How does a small protein grip a surface that mixes aromatic rings and prolines with acidic side chains and loop backbone? Covering nonpolar groups releases water favorably, but polar groups that lose their water need new partners. A bacterial DUF3630 domain-containing protein poses this problem for a 70-residue minibinder. All structures and outcomes here are computed predictions, with no experiment behind them.

The target sequence is: MRTNLEFRSSTLMANPPEDEPQGEATARFLAERLPAHGFEVEKVHAEDWGWRIQIHNEAFPLWIGCGFYPEYPDGVLCFIEPSRPFLRRWFRKIPTQATTEKLADALERIVADSGLAQDLRWWSEKENARG

The binder starts as: MIIVLMYRLEGGTIYFVVDGKAYTEKEFRKFYKEKKAEGVEFTVYKHPELPIQTIEEIEKKAKEKIKKLQ

Modelled complex:
Amino acid sequence: MRTNLEFRSSTLMANPPEDEPQGEATARFLAERLPAHGFEVEKVHAEDWGWRIQIHNEAFPLWIGCGFYPEYPDGVLCFIEPSRPFLRRWFRKIPTQATTEKLADALERIVADSGLAQDLRWWSEKENARG
Amino acid sequence: MIIVLMYRLEGGTIYFVVDGKAYTEKEFRKFYKEKKAEGVEFTVYKHPELPIQTIEEIEKKAKEKIKKLQ
């Protein structure tokens, strides 16, 4: 599953806040453009580790995390949750992959078409696998 | 050069491990700024997403990874 998008952006990572986690500019940039790709954004807010885009979805919670990727000073990591092909709800398995793949397509197009990003890559299945 | 092991947990939490100790993004950013001002380079190794686990378990995994890199 494509669930971790890594890229560089000096524009989106400019002016890092002193007292808040990085990723706000990335999260707001994505949130503004996601509706054009068929995704309703419910909320954008800070977490302890970065910024979260909550996306409307009836079957399961769906969201994007945006944060700093430290291999580069301007490194960005965007990740999709859920990151597994199914979720356990008591005695049920709820499939996620069709929805998360559509969101991954939207993310890639938004970022690639923006002109703000360099060196886009999805993490491999090995990089995504649980250790 | 400083080796950073990056661990993302299910639910979004991210830890940066340097010298066998796990740091939050806020703690790591302070360290990162200081070392970049000194001209230090970082090499990042990404771990696959992990289920929720303790900081002690993450630090143990990081120590095993460092042994393999050496």

Each design is made from, and compared with, the parent sequence, meaning the best so far. Mutations are always in the binder.

What does R29Q do, where the helix arginine hydrogen-bonds to the backbone of target P17 and E20 and rests against Q22? Predicted affinity falls, and no reliable complex emerges. Glutamine may lack the reach and charge to hold this acidic loop.

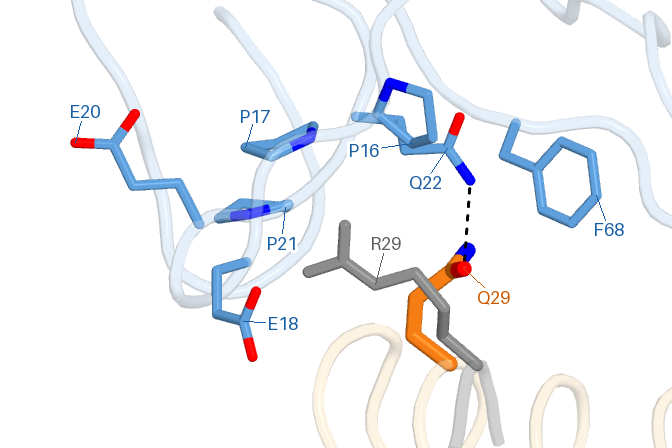
R29Q near target P17, E20 and Q22, with the old side chain gray, the new one orange and target residues blue. Dashes in these pictures mark polar contacts in a single prediction; the discussion ignores those that don't recur across predictions.

What about M6Q/E10F, replacing a strand methionine against target Y69 and a loop glutamate paired with target R84? The calculation disfavors it and cannot place the binder with confidence. Losing either the nonpolar contact or the salt bridge could be responsible.

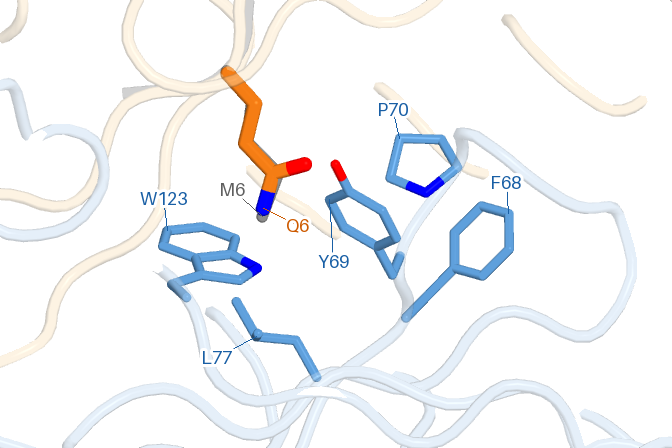
M6Q beside target Y69, L77 and W123.

How does M6Y/F16Y/P48A/E49R fare? On the binder's strands, M6 meets target Y69 and F16 meets target P70; in its loop, P48 lies against target N128 to R130, and E49 hydrogen-bonds to target S83 near the like-charged E81.

Predicted affinity rises sharply, and this becomes the parent sequence. Y6 spans target Y69, L77 and W123, while Y16 keeps its proline contact and adds a hydrogen bond to the target F68 backbone. A48 makes only glancing contact. R49 bonds to the target S83 backbone and pairs with target E125. Fuller packing, an added hydrogen bond and relief of repulsion may all contribute, though none is isolated.

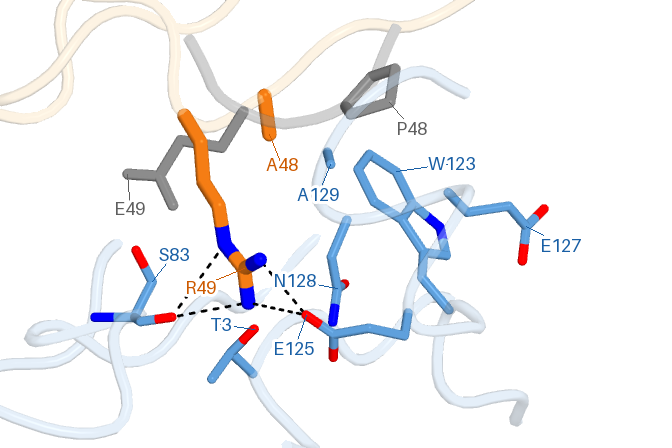
E49R and P48A near target S83, E125, N128 and A129.

What follows from V4A/Y6R/Y16F/R29L? Strand residue V4 grazes target P70, the tyrosines make the contacts just described, and R29 bonds to the backbone of target P16, P17 and E20. Predicted affinity falls steeply, leaving no dependable binding geometry. Plausible causes include placing a charge in a nonpolar patch and removing side chains that donate hydrogen bonds.

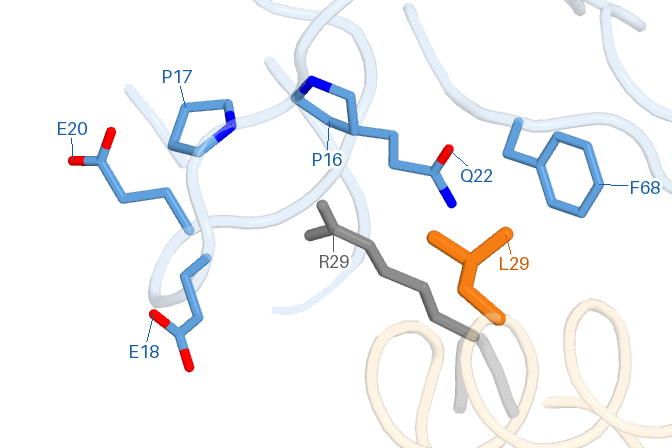
R29L, overlaid on the parent's pose, near target P16, P17 and E20.

What happens with R8F/E25A, when strand residue R8 bonds to target N4 and lies on F79, and helix residue E25 bonds to target Q22 while touching P21 and W49? The design is strongly disfavored. F8 still meets target F79 and A25 still meets target W49, but their hydrogen bonds are gone, suggesting that nonpolar contact alone is a poor substitute.

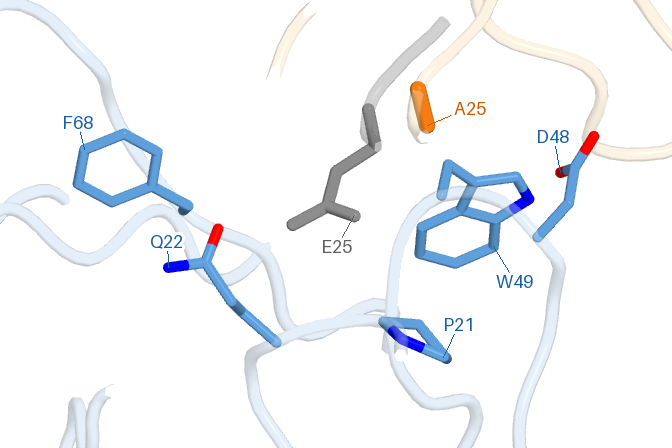
E25A beside target P21, Q22 and W49.

Does I52K/Q53I matter, in a loop where neither residue steadily touches the target? Predicted affinity rises, and both mutations are carried forward. The new residues make no lasting contact either. Binder R49 now rests on target A129, but the contacts do not really explain the gain.

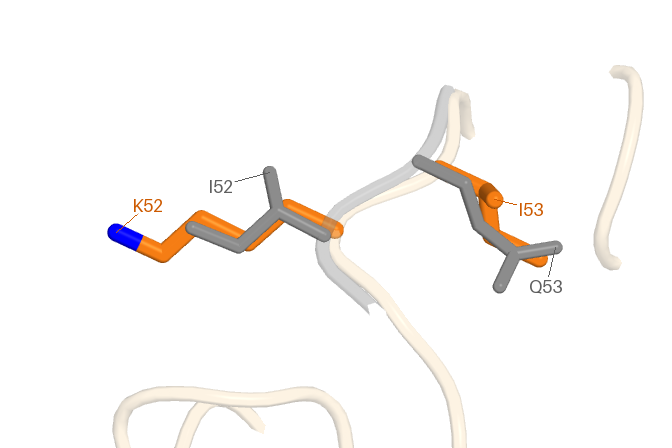
I52K and Q53I, with no target residue close enough to draw.

How does Y16R/L50E compare, given that Y16 engages target F68 and P70 while loop residue L50 has no regular partner? Predicted affinity falls a long way. R16 keeps the backbone hydrogen bond but loses the packing against target P70, and E50 only brushes target G131. The ring against proline probably matters, although the added acid may also cost something.

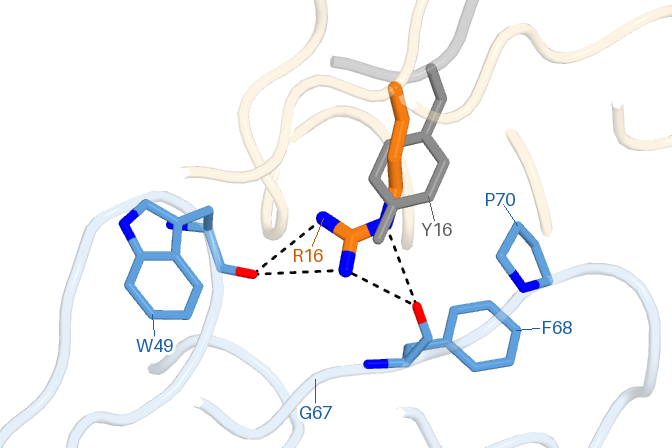
Y16R near target F68 and P70.

What comes of G11M/I14F/E25D/V44I? Loop residue G11 skims target W49, R52 and W63, and E25 holds target Q22; on the strands, I14 meets target W49 and V44 covers target Y69 and P70.

The calculation heavily disfavors it. F14 and I44 touch more of the target, while M11 remains peripheral. D25 keeps the bond to the target Q22 backbone but loses the one to its side chain, and binder R29 loses its bonds to target P16 and P17. Extra bulk or the shorter acid may unsettle the helix.

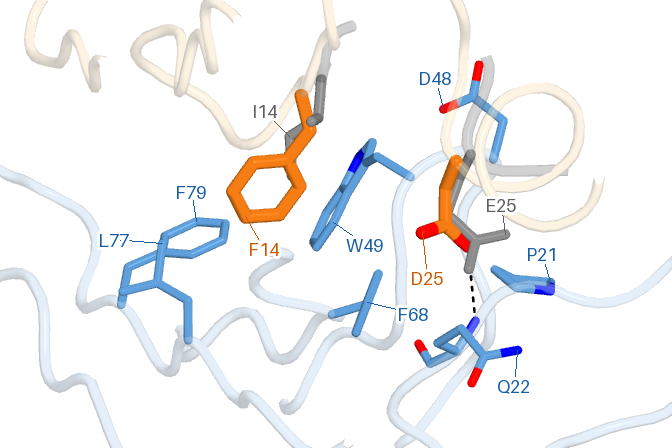
E25D and I14F among target Q22, W49, L77 and F79.

And Y16F/K46A/H47W/R49I? Y16 and R49 bond to the backbone of target F68 and S83 respectively, strand residue K46 lies on target W123 and pairs with E127, and binder H47 touches target R130. Predicted affinity falls greatly. Each replacement still finds something to rest on, but both backbone bonds and the salt bridge disappear, which likely accounts for the loss.

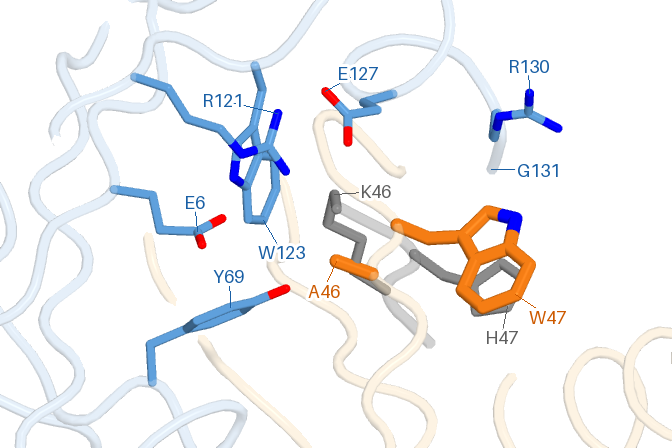
K46A and H47W near target W123, E127, R130 and G131.

What does R8A do alone, at the arginine touching target N4 and F79? It is strongly disfavored, and the binder's placement becomes uncertain. This single mutation shows that the model depends on R8, presumably for its hydrogen bond, its long stem against the ring, or both.

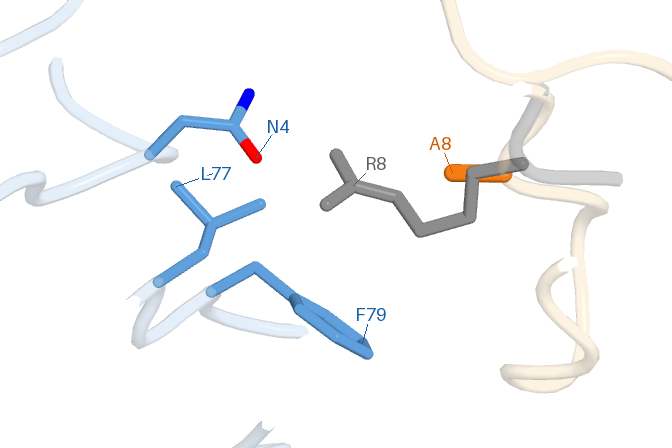
R8A beside target N4, L77 and F79.

What if V44N/K46L alters the strand that covers target Y69 and P70 and reaches W123 and E127? There is a large fall in predicted affinity. N44 hydrogen-bonds to target Y69 and E71 but leaves P70, while L46 merely grazes target R130 and G131. The new bonds apparently cannot repay the lost packing and salt bridge.

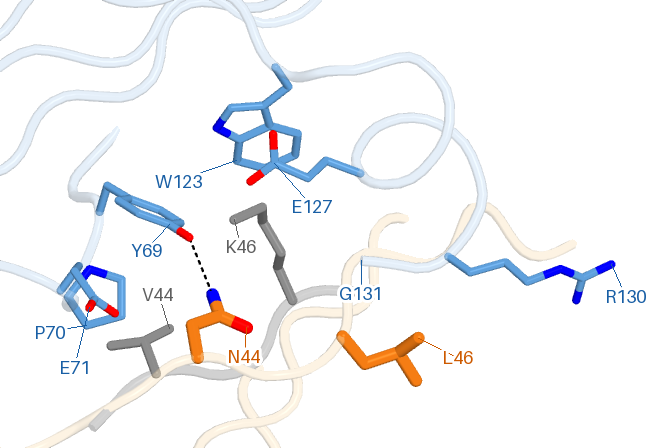
K46L and V44N near target Y69, P70, W123 and E127.

How does Y32M affect the helix, where the tyrosine spans target F68, P70 and P73? Predicted affinity falls. Methionine retains only target F68, so the broad ring seems better shaped to cover the prolines too.

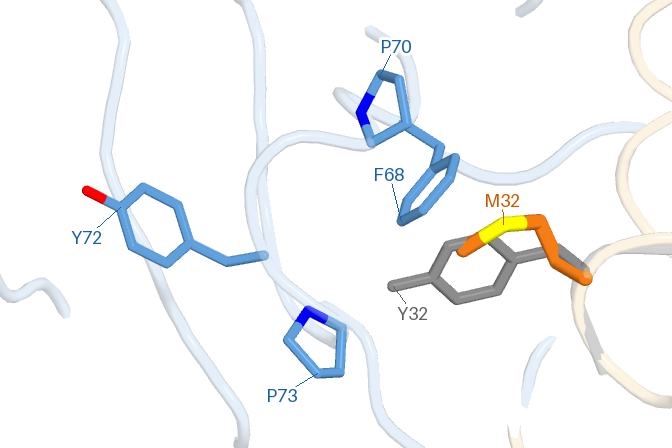
Y32M beside target F68, P70 and P73.

Where does Y16L/Y32L/K36A/A48Y lead? Both tyrosines engage target F68 and P70, helix residue K36 skims target P73, and A48 sits against target W123. The calculation disfavors it by a wide margin. Y48 gains hydrogen bonds to target N128, but L16 loses its backbone bond, L32 loses the prolines and A36 has no steady partner. Giving up the two rings may outweigh the gain.

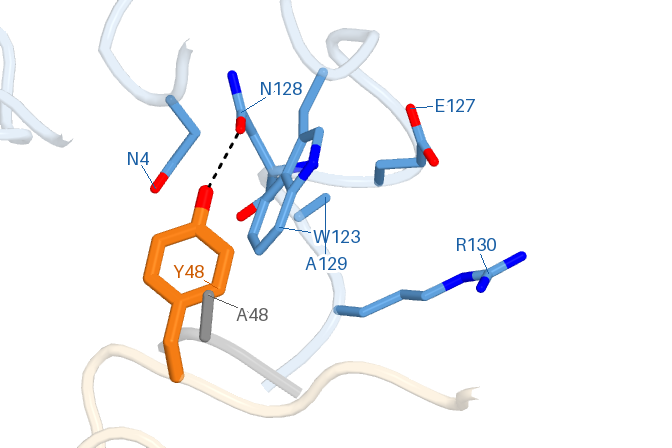
A48Y near target W123, N128 and A129.

What is the effect of Y6F/K36Y/V44L/L50F? Y6 occupies the target's Y69, L77 and W123 patch, K36 grazes target P73, V44 covers target Y69 and P70, and L50 has no steady contact.

Predicted affinity falls markedly, even though every new side chain adds packing, including Y36 on target P73 and F50 on target G131. Meanwhile, binder R29 leaves target P16 and binder H47 leaves target R130. The bulk may shift the fit, or the Y6 hydroxyl may matter; the contacts do not settle it.

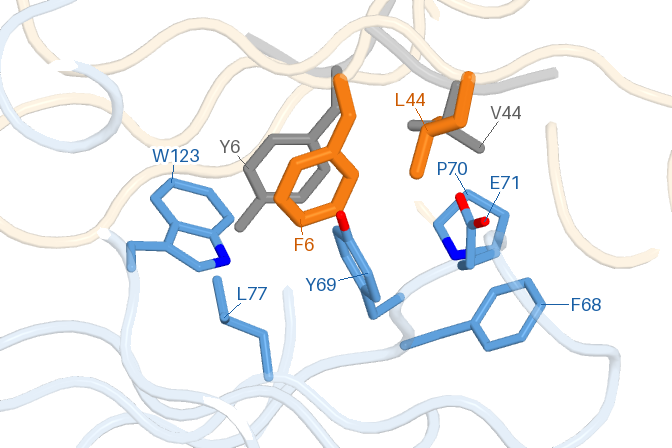
Y6F and V44L among target Y69, P70, L77 and W123.

What about I14V, at the strand position against target W49? The calculation favors it, and it joins the parent sequence. Valine keeps the same contact, so the interface offers no clear explanation. The smaller branched side chain may simply fit more easily.

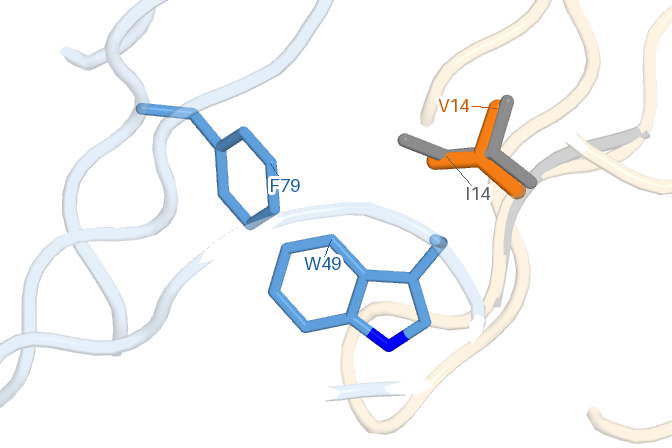
I14V beside target W49 and F79.

How does Y6L/K46G turn out, when both residues touch target Y69 and W123, with Y6 also reaching target L77 and K46 holding target E127 and G131? Predicted affinity falls sharply. L6 keeps only target Y69, and G46 makes faint contacts with no salt bridge. The aromatic patch is probably left poorly covered, and glycine may also loosen the strand.

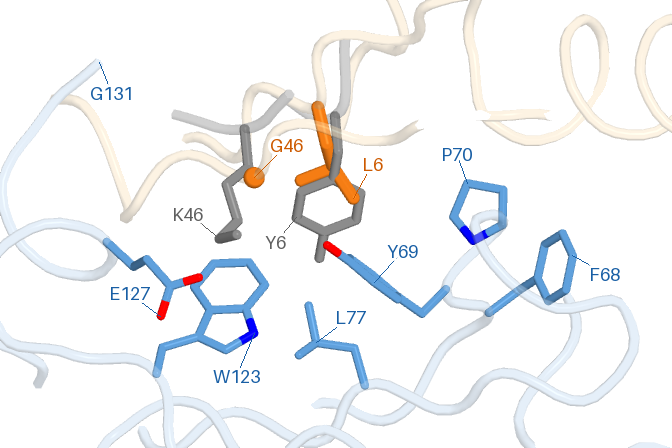
K46G and Y6L near target Y69, L77, W123 and E127.

The best design overall carries M6Y/I14V/F16Y/P48A/E49R/I52K/Q53I, with a confidently modelled interface and predicted affinity far above the start. Its sequence is: MIIVLYYRLEGGTVYYVVDGKAYTEKEFRKFYKEKKAEGVEFTVYKHARLPKITIEEIEKKAKEKIKKLQ

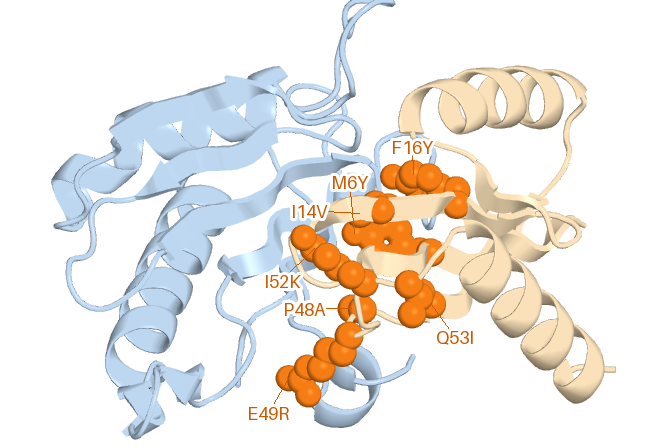
The final complex, with the target pale blue, the binder pale orange and side chains that differ from the start as orange spheres.

So what does this target want from a binder? The predictions favor aromatic rings over its nonpolar patches: binder Y6 on target Y69, L77 and W123, and binder Y16, F28 and Y32 around target F68 and P70, with the Y16 hydroxyl available to the backbone. Compact valines suit binder positions 14 and 44.

Around these, the predictions favor long polar side chains with specific partners: R8 at target N4 and F79, E25 at target Q22, R29 at the backbone of target P17 and E20, K46 at target E127, and R49 at the backbone of target S83. Single mutations support R8, V14, R29 and Y32, while the other preferences are inferred from grouped mutations or modelled contacts. The calculation generally disfavors shortening the polar anchors, trading the rings for non-aromatic side chains, and adding bulk that gains contacts at the expense of existing hydrogen bonds.